The target is a VOC family protein from Bacteroidota.

Target sequence: MSTRLLPTLSVRRGKEAVDFYKKAFNAFEIMMVADPEGNIVAELAIDEVHFIVADEAPDYGNYSPESLSGTTIRMGLEVDDPDGVAAQAVASGAQEVYPVADQSYGYRLGCIEDPFGHRWEIFKKLQ

Starting antibody Fv, with heavy (HC) and light (LC) chains each numbered sequentially: VH: EVQLQQFGAELVKPGASVKISCKASGYDFTESVMDWVKQSHGKSLEWIGDIIIPKDEIVYNQKFKGKATLTVDKSSSTAYMELRSLTSEDTAIYYCARSKNLNLHHWGQGTSVTVSS VL: DIVMTQSPSSLSVSAGEKVTMSCKSSQSSGLNEWLELFLAWYQQKPGQPPKLLISGASNRESGVPDRFTGSGSGTDFTLTISSVQAEDLAVYYCQNNFRRSGTFGAGTKLELK

Folding the sequences together gives this model.
């Protein structure tokens, strides 16, 4: 048995967020369920990497970046083509935080912020 | 509209293997998830595992790892489950079910597997 | 591992009576706001495969009569049949499918007196 990590990204406008990740990262929707008020929980996969997107639940202490005016996690996404992936994310509605470039620490890396306030470092290793 | 066709019975000897099929129709099989469920006589339902067909991704209930093998043939819209090293504990009805958002919306009629010496 | 405990194991009632059956999850829900979204109820009539009745603890599936009501939150869930009819004689299973646990309860058998 091996340990795995399955992050949950809390957002406002969960249905819109799922649509964004499908467009921006070509994410595959494993499942999405909703309560009567339209709050969702969804599991998505970018290739073999799984994550959950859920509408925030302040009563349980789960806040979105929009509610906190910030975030506590940066999501590192290692891809073959960080330039193309970051460009597709921006075309889908993300904002460039800083452009993809060769960094002194041995990565080609950039950062985008999605429309829900989560930040994604999109990178590959150099050499 | 949605149909999952299973054959009704298999009689097998202990130690053998059996491969049961589930032929799907009435929907896009290649963009779907297929689950398998065991029901022993007089007992509850046990989830065996699923296959996310477009990703070729399989998840097994830990209890059935090594016992069950899930495969699909996309060209014939058929899912398969092979049970190996059969014992009397494997005597049960085995259902395939098409899931959507983890809920088992459509079920086959089940295949009764009887393991007897 | 999640255990789903259903009670009672069987019920014997007259047609037209109200029936309530229980499903309890062993998993604590104090910090998990989603457990009810993954709770389903299935009906299995004799000689038939199970049929999905309720998803998300309370969402009736298409074609399921209004007399079936699912409710509950956290770890405690109920299925209520407001006025039992002869065709409701079946075994009722709850299932937790959170993170593909796939765990079923042992079932509640509904019989007509």
């Amino acid at each position: 048995m091996s340990t795995r990590l399955l992050p949950t990204l809390s957002v406002r406008r969960g249905k819109e967020a799922v649509d964004f990740y499908k467009k921006a990262f070509n994410a595959f929707e494993i499942m999405m369920v909703a309560d009567p008020e339209g709050n969702i929980v969804a599991e998505l996969a970018i290739d073999e990497v799984h994550f959950i997107v859920a509408d925030e639940a302040p009563d349980y202490g789960n806040y979105s970046p929009e509610s906190l005016s910030g975030t506590t996690i940066r999501m590192g996404l290692e891809v073959d083509d960080p330039d193309g992936v970051a460009a597709q994310a921006v075309a889908s509605g993300a904002q460039e935080v800083y452009p993809v470039a060769d960094q002194s620490y041995g990565y080609r890396l950039g950062c985008i912020e999605d429309p829900f306030g989560h930040r994604w470092e999109i990178f590959k290793k150099l050499q | 509209e949605v149909q999952l066709q299973q054959f009704g019975a298999e009689l097998v000897k202990p130690g053998a293997s059996v491969k049961i099929s589930c032929k799907a129709s009435g929907y896009d099989f290649t963009e779907s998830v297929m689950d398998w469920v065991k029901q022993s006589h007089g007992k509850s339902l046990e989830w065996i595992g699923d296959i996310i067909i477009p990703k070729d991704e399989i998840v097994y209930n830990q209890k059935f790892k090594g016992k069950a093998t899930l495969t699909v043939d996309k060209s014939s819209s058929t899912a398969y489950m092979e049970l190996r090293s059969l014992t009397s504990e494997d005597t049960a009805i085995y259902y395939c079910a098409r899931s959507k958002n983890l809920n088992l919306h459509h079920w086959g009629q089940g295949t009764s597997v009887t393991v007897s010496s | 591992d999640i255990v789903m405990t259903q009670s009672p194991s069987s019920l014997s009632v007259s047609a037209g009576e109200k029936v309530t059956m229980s499903c309890k999850s062993s998993q604590s829900s104090g910090l998990n706001e989603w457990l009810e979204l993954f709770l389903a109820w299935y009906q299995q009539k004799p000689g038939q495969p199970p049929k999905l009745l309720i998803s998300g603890a309370s969402n009736r599936e298409s074609g399921v009569p209004d007399r079936f009501t699912g409710s509950g939150s956290g770890t405690d869930f109920t299925l209520t049949i407001s006025s039992v009819q002869a065709e409701d004689l079946a075994v009722y299973y709850c299932q937790n499918n959170f993170r593909r646990s796939g765990t079923f309860g042992a079932g509640t058998k509904l019989e007509l007196k």

All structures and binding outcomes here are computed predictions of the interface, and none has been tested by experiment.

The first candidate combines HC D28T + P54K + K55L with LC R99F, and predicted affinity rises. In CDR-H2, HC L55 gives up the lysine's hydrogen bond to the backbone of target D47 but lies against both F28 and I30, while HC K54 keeps the proline's contact with F28. In CDR-L3, LC F99 settles against target I52, which the arginine only grazed. HC T28 makes no lasting contact, and HC N101 loses its packing with target M31. Nonpolar side chains plausibly suit these hydrophobic strand residues, though no single swap can be credited. All four are carried forward.

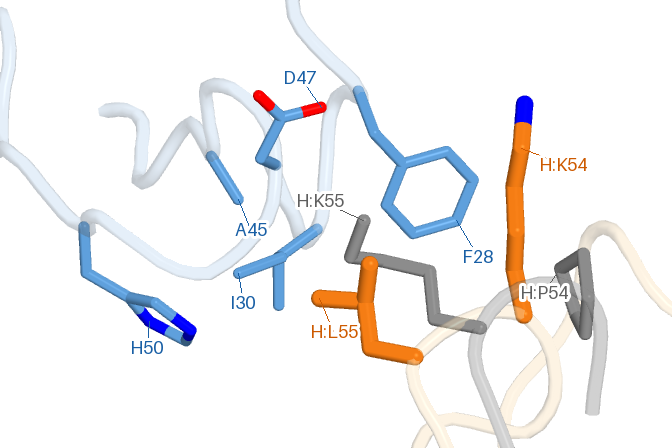
HC K55L + P54K near target F28, I30, A45, D47 and H50, with old side chains gray, new ones orange and target residues blue. These views use one predicted model apiece and draw its polar contacts as dashes; the description keeps to bonds found in a majority of the models.

Adding HC V33L in CDR-H1 makes predicted binding stronger again. The valine has no steady partner, whereas the longer leucine just reaches target I30. It may extend the hydrophobic patch, although so light a touch is a thin explanation. The swap is kept.

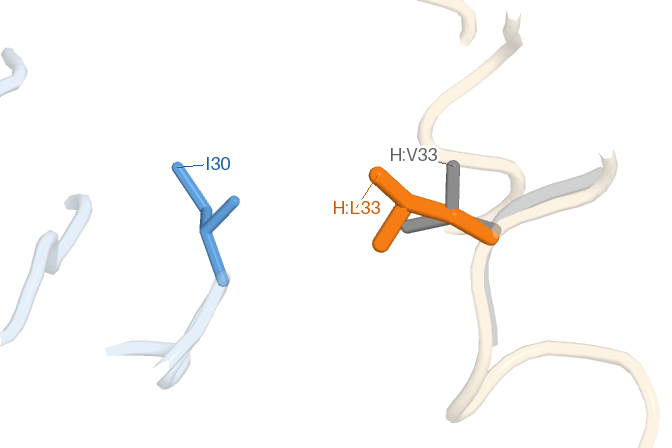
HC V33L beside target I30.

With HC E31L + L55N and LC N32S + F38I, predicted affinity falls sharply. HC N55 trades packing against target F28 for a hydrogen bond to the D47 backbone. LC I38 holds target M31 but loses V33, LC S32 no longer brushes target Y60, and HC position 31 stays marginal. Other contacts shift in both directions. Reduced nonpolar cover from HC 55 and LC 38 is a likely cost, and the candidate is dropped.

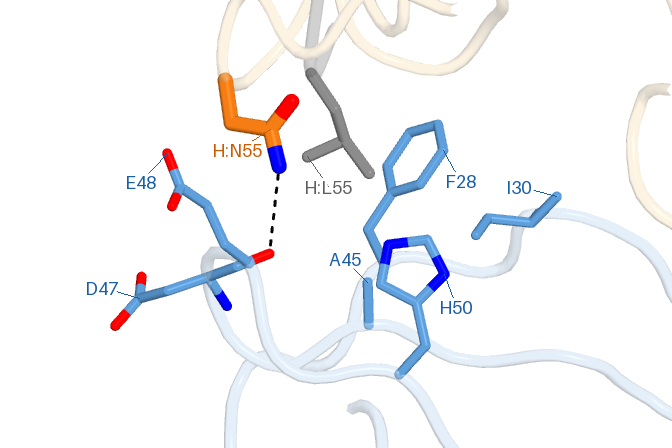
HC L55N with target F28, I30, A45, D47, E48 and H50.

LC F98Y leaves predicted binding about the same. Neither ring at this CDR-L3 position steadily meets the target, so the added hydroxyl has no evident partner there. LC F38 picks up target V41, but the swap is not retained.

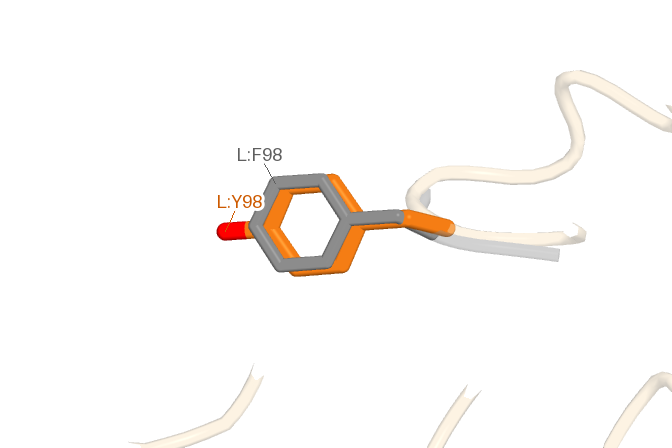
LC F98Y, with no target residue near enough to draw.

Predicted binding is far weaker for HC L33G + L55A with LC L37G. In the best design so far, these leucines respectively graze target I30, rest on F28, and cover V33 and D35. The candidate cannot be placed reliably on the target, so its contacts are unknown. Trimming all three removes nonpolar surface, and the glycines may also loosen their loops. The leucines stay.

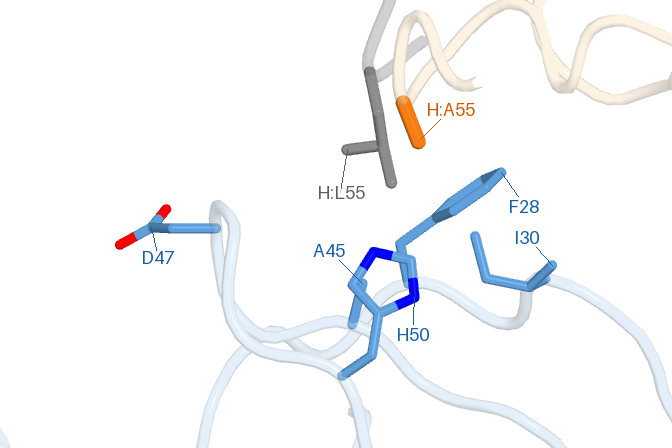
HC L55A with target F28, I30, A45, D47 and H50.

HC N101V, alone in CDR-H3, causes a large fall in predicted affinity and is discarded. The asparagine lies against target M32 and hydrogen-bonds to its backbone, whereas valine only skims M32 and V33. Neighbouring HC L102 also slips from target M31 to V33. A branched side chain with no hydrogen-bonding group probably fits poorly against this stretch of backbone.

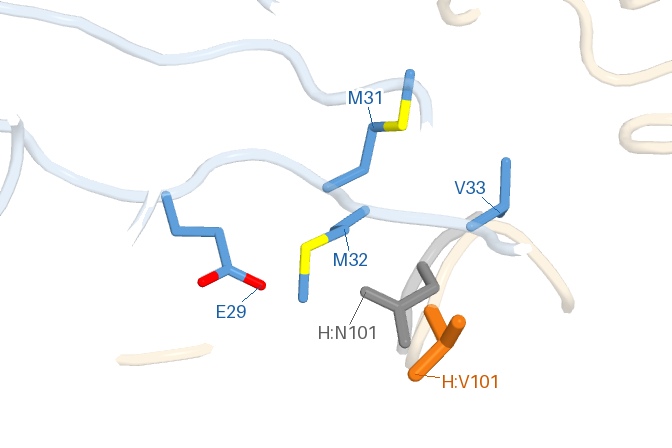
HC N101V beside target E29, M31, M32 and V33.

The next candidate joins HC L102A to LC L31H + E33Q, and predicted binding is stronger. In CDR-L1, LC Q33 stays on target Y60 but loses the glutamate's hydrogen bond to N62, and LC H31 has no steady contact. HC A102 only brushes target M31 and V33, while LC F99 now packs against M31. HC L55 loosens from target F28, and HC N101 loses its backbone hydrogen bond. These contacts do not readily explain the gain, though removing a negative charge or making room near M31 may help. All three swaps enter the best design so far.

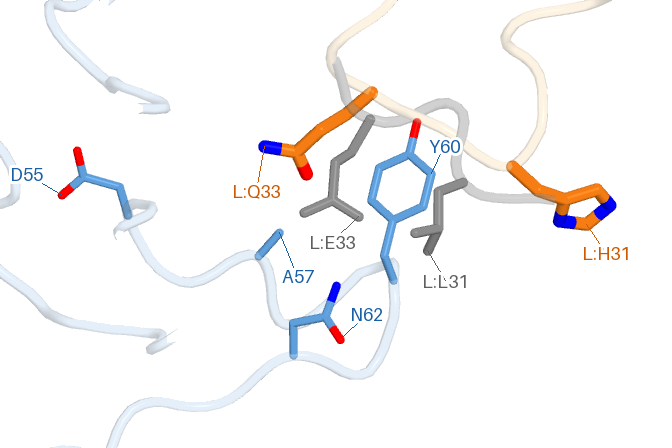
LC E33Q + L31H with target D55, A57, Y60 and N62.

Predicted affinity falls with HC A102E. Glutamate restores packing against target M31, and HC N101 regains its hydrogen bond to the target M32 backbone. The cost of holding a charge beside a nonpolar methionine may outweigh both contacts, and alanine remains.

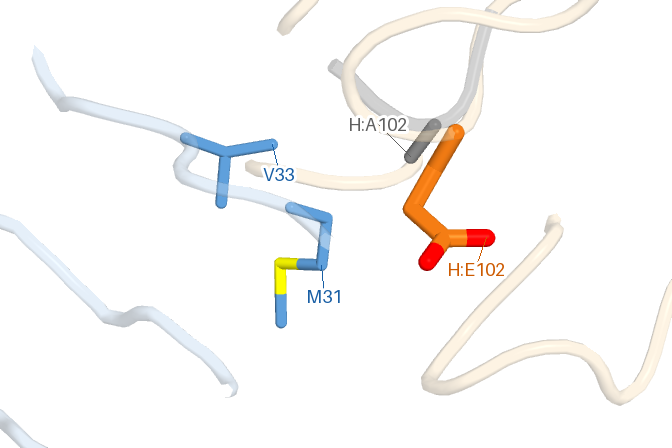
HC A102E beside target M31 and V33.

HC H105D makes no appreciable difference to predicted binding and is not adopted. Neither side chain engages the target from this CDR-H3 position. Elsewhere, the HC N101 hydrogen bond returns, and HC E57 loses its packing against target H50.

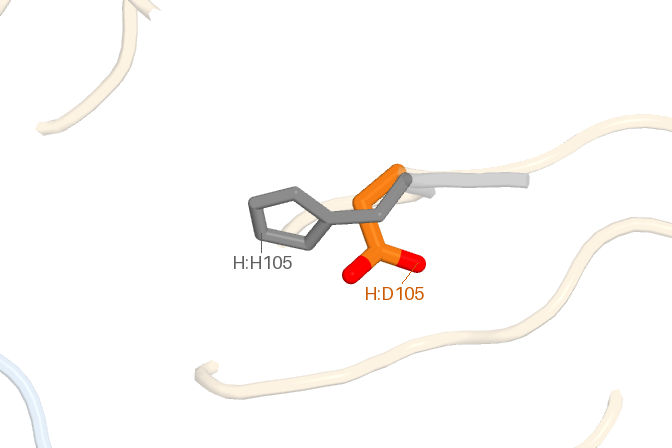
HC H105D, with no target residue within drawing range.

Combining HC E31S + L55K with LC L37P makes predicted binding much weaker, and no dependable bound arrangement emerges. Beforehand, HC E31 and L55 touch the target only lightly, while LC L37 sits on target V33 and D35. Proline could disturb that contact and the shape of CDR-L1, but its effect cannot be separated from the others. None is kept.

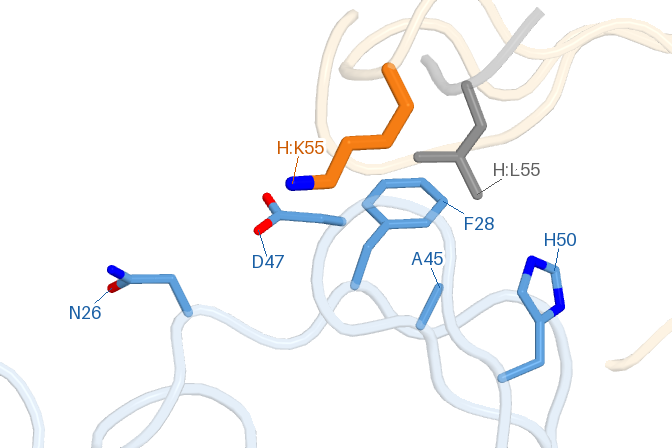
HC L55K with target N26, F28, A45, D47 and H50.

For HC E57S with LC W34Q + L37I, predicted affinity falls steeply. The swaps replace the glutamate that hydrogen-bonds to target H50, the tryptophan spanning target T8, V41 and A54, and the leucine on target V33 and D35. The modelled placement is too uncertain to reveal new contacts. Serine is probably too short, and glutamine too narrow and polar, to fill the old roles. The candidate is set aside.

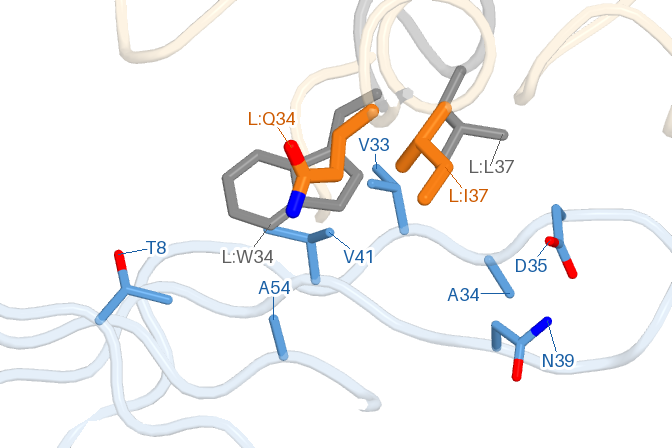
LC L37I + W34Q with target T8, V33, A34, D35, N39, V41 and A54.

HC T30P + I52V with LC L37D + F99L also gives far weaker predicted binding. The HC contacts change little, with V52 still on target F28 and I30 and P30 still grazing F28. LC D37, however, scarcely reaches target V33 and D35, and may be repelled by the latter's like charge. LC L99 loses target M31 and only skims L6 and I52. The LC swaps look the likelier cause, and all four are dropped.

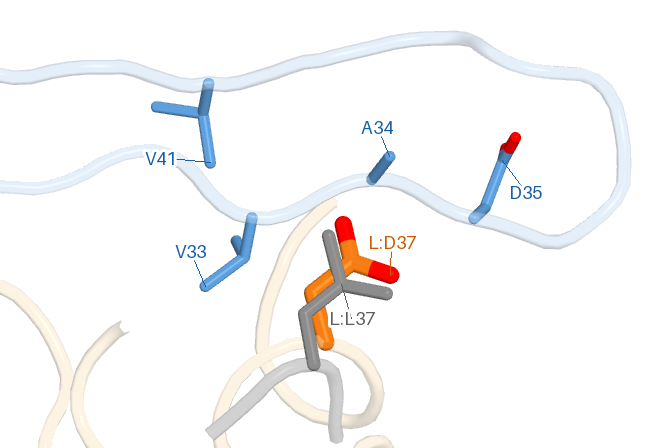
LC L37D beside target V33, A34, D35 and V41.

A large fall in predicted affinity follows HC I52L with LC S29G + Q33M + W34N. HC L52 keeps target F28 and I30, but the CDR-L1 contacts rearrange. LC N34 hydrogen-bonds to target Y60 instead of covering T8, V41 and A54, LC M33 moves from Y60 to V41, and LC G29 loses a faint touch on Y60. HC E57 also stops packing against target H50. The new contacts apparently cannot replace the broad indole ring, and the swaps are not kept.

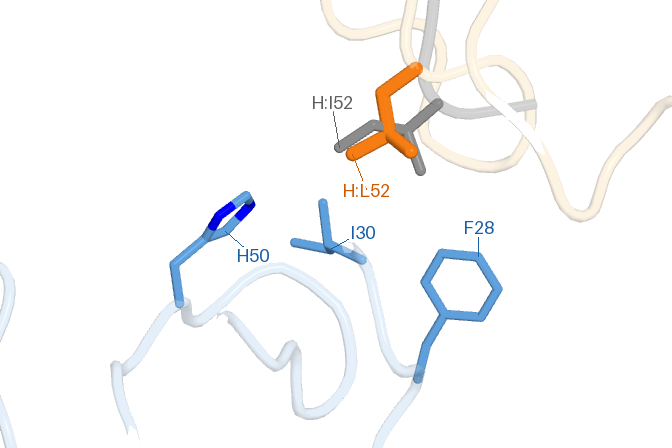
HC I52L with target F28, I30 and H50.

With HC L33F + K54R + L55T and LC F99L, predicted binding is much weaker than for the best design so far. HC F33 packs more fully against target I30, HC R54 keeps target F28, and the HC N101 hydrogen bond returns. Yet HC T55 and LC L99 have no steady contact, and HC E57 packs less against target H50. Losing the ring over target M31 and I52 is a plausible cause, since both candidates carrying LC F99L fare badly. This one is discarded too.

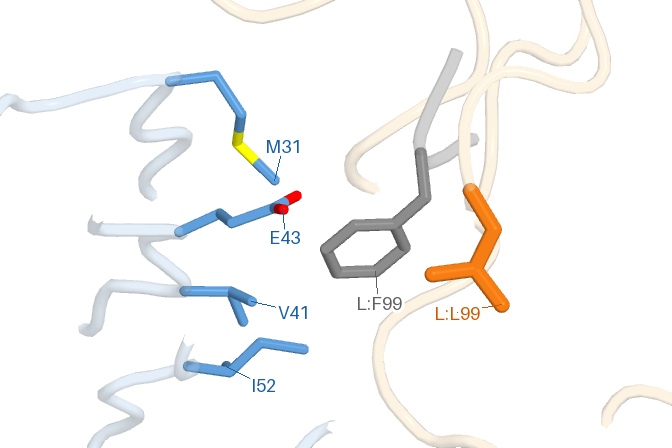
LC F99L with target M31, V41, E43 and I52.

Predicted affinity is essentially unchanged by HC I53P. Although its CDR-H2 neighbours contact the target, neither isoleucine nor proline does so steadily. HC E57 loses its packing against target H50 at no clear cost, and the isoleucine stays.

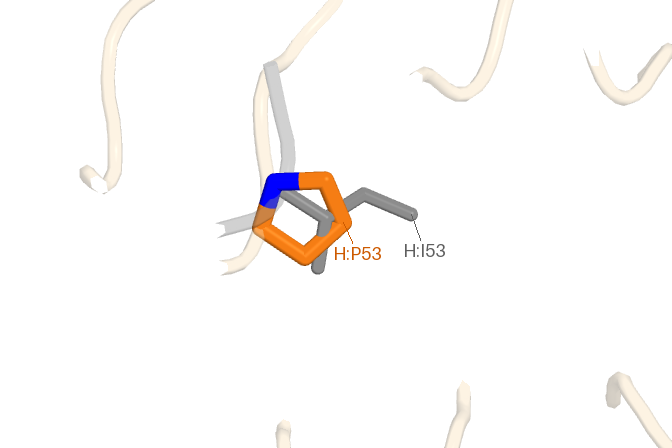
HC I53P, with no target residue close enough to show.

The best design overall comes from the seventh candidate and carries HC D28T + V33L + P54K + K55L + L102A with LC L31H + E33Q + R99F. Its predicted binding is far stronger than that of the starting antibody, and its interface is modelled with confidence.

Final sequence: VH: EVQLQQFGAELVKPGASVKISCKASGYTFTESLMDWVKQSHGKSLEWIGDIIIKLDEIVYNQKFKGKATLTVDKSSSTAYMELRSLTSEDTAIYYCARSKNANLHHWGQGTSVTVSS VL: DIVMTQSPSSLSVSAGEKVTMSCKSSQSSGHNQWLELFLAWYQQKPGQPPKLLISGASNRESGVPDRFTGSGSGTDFTLTISSVQAEDLAVYYCQNNFFRSGTFGAGTKLELK

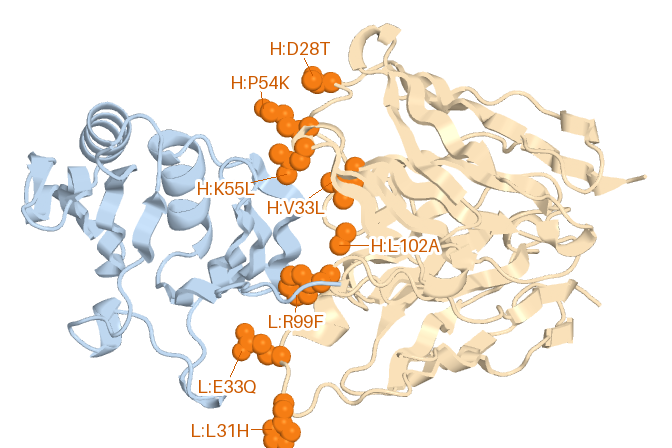
The final complex, with the target pale blue, the binder pale orange and side chains that differ from the start as orange spheres.

Against this target, the predictions favor a binder that covers the exposed nonpolar strand residues. HC I52 supplies an aliphatic side chain for target F28 and I30, supported by HC K54 on F28 and more lightly by leucines at HC 33 and 55. On the LC, large rings appear preferred: W34 over target T8, V41 and A54, F38 over M31, V33 and V41, and F99 over M31 and I52. LC L37 adds aliphatic cover for target V33 and D35. Most of these preferences are inferred from combined swaps.

Polar side chains complete the interface, with HC N101 against target M32, HC E57 hydrogen-bonded to target H50, and LC Q33 on target Y60. Single swaps argue against valine at HC 101 and glutamate at HC 102, where alanine serves better. Combined swaps warn against shrinking the LC aromatics or replacing LC L37. The swaps tried at the noncontacting HC 53, HC 105 and LC 98 offer little, and an extra hydrogen bond does not by itself ensure higher predicted affinity.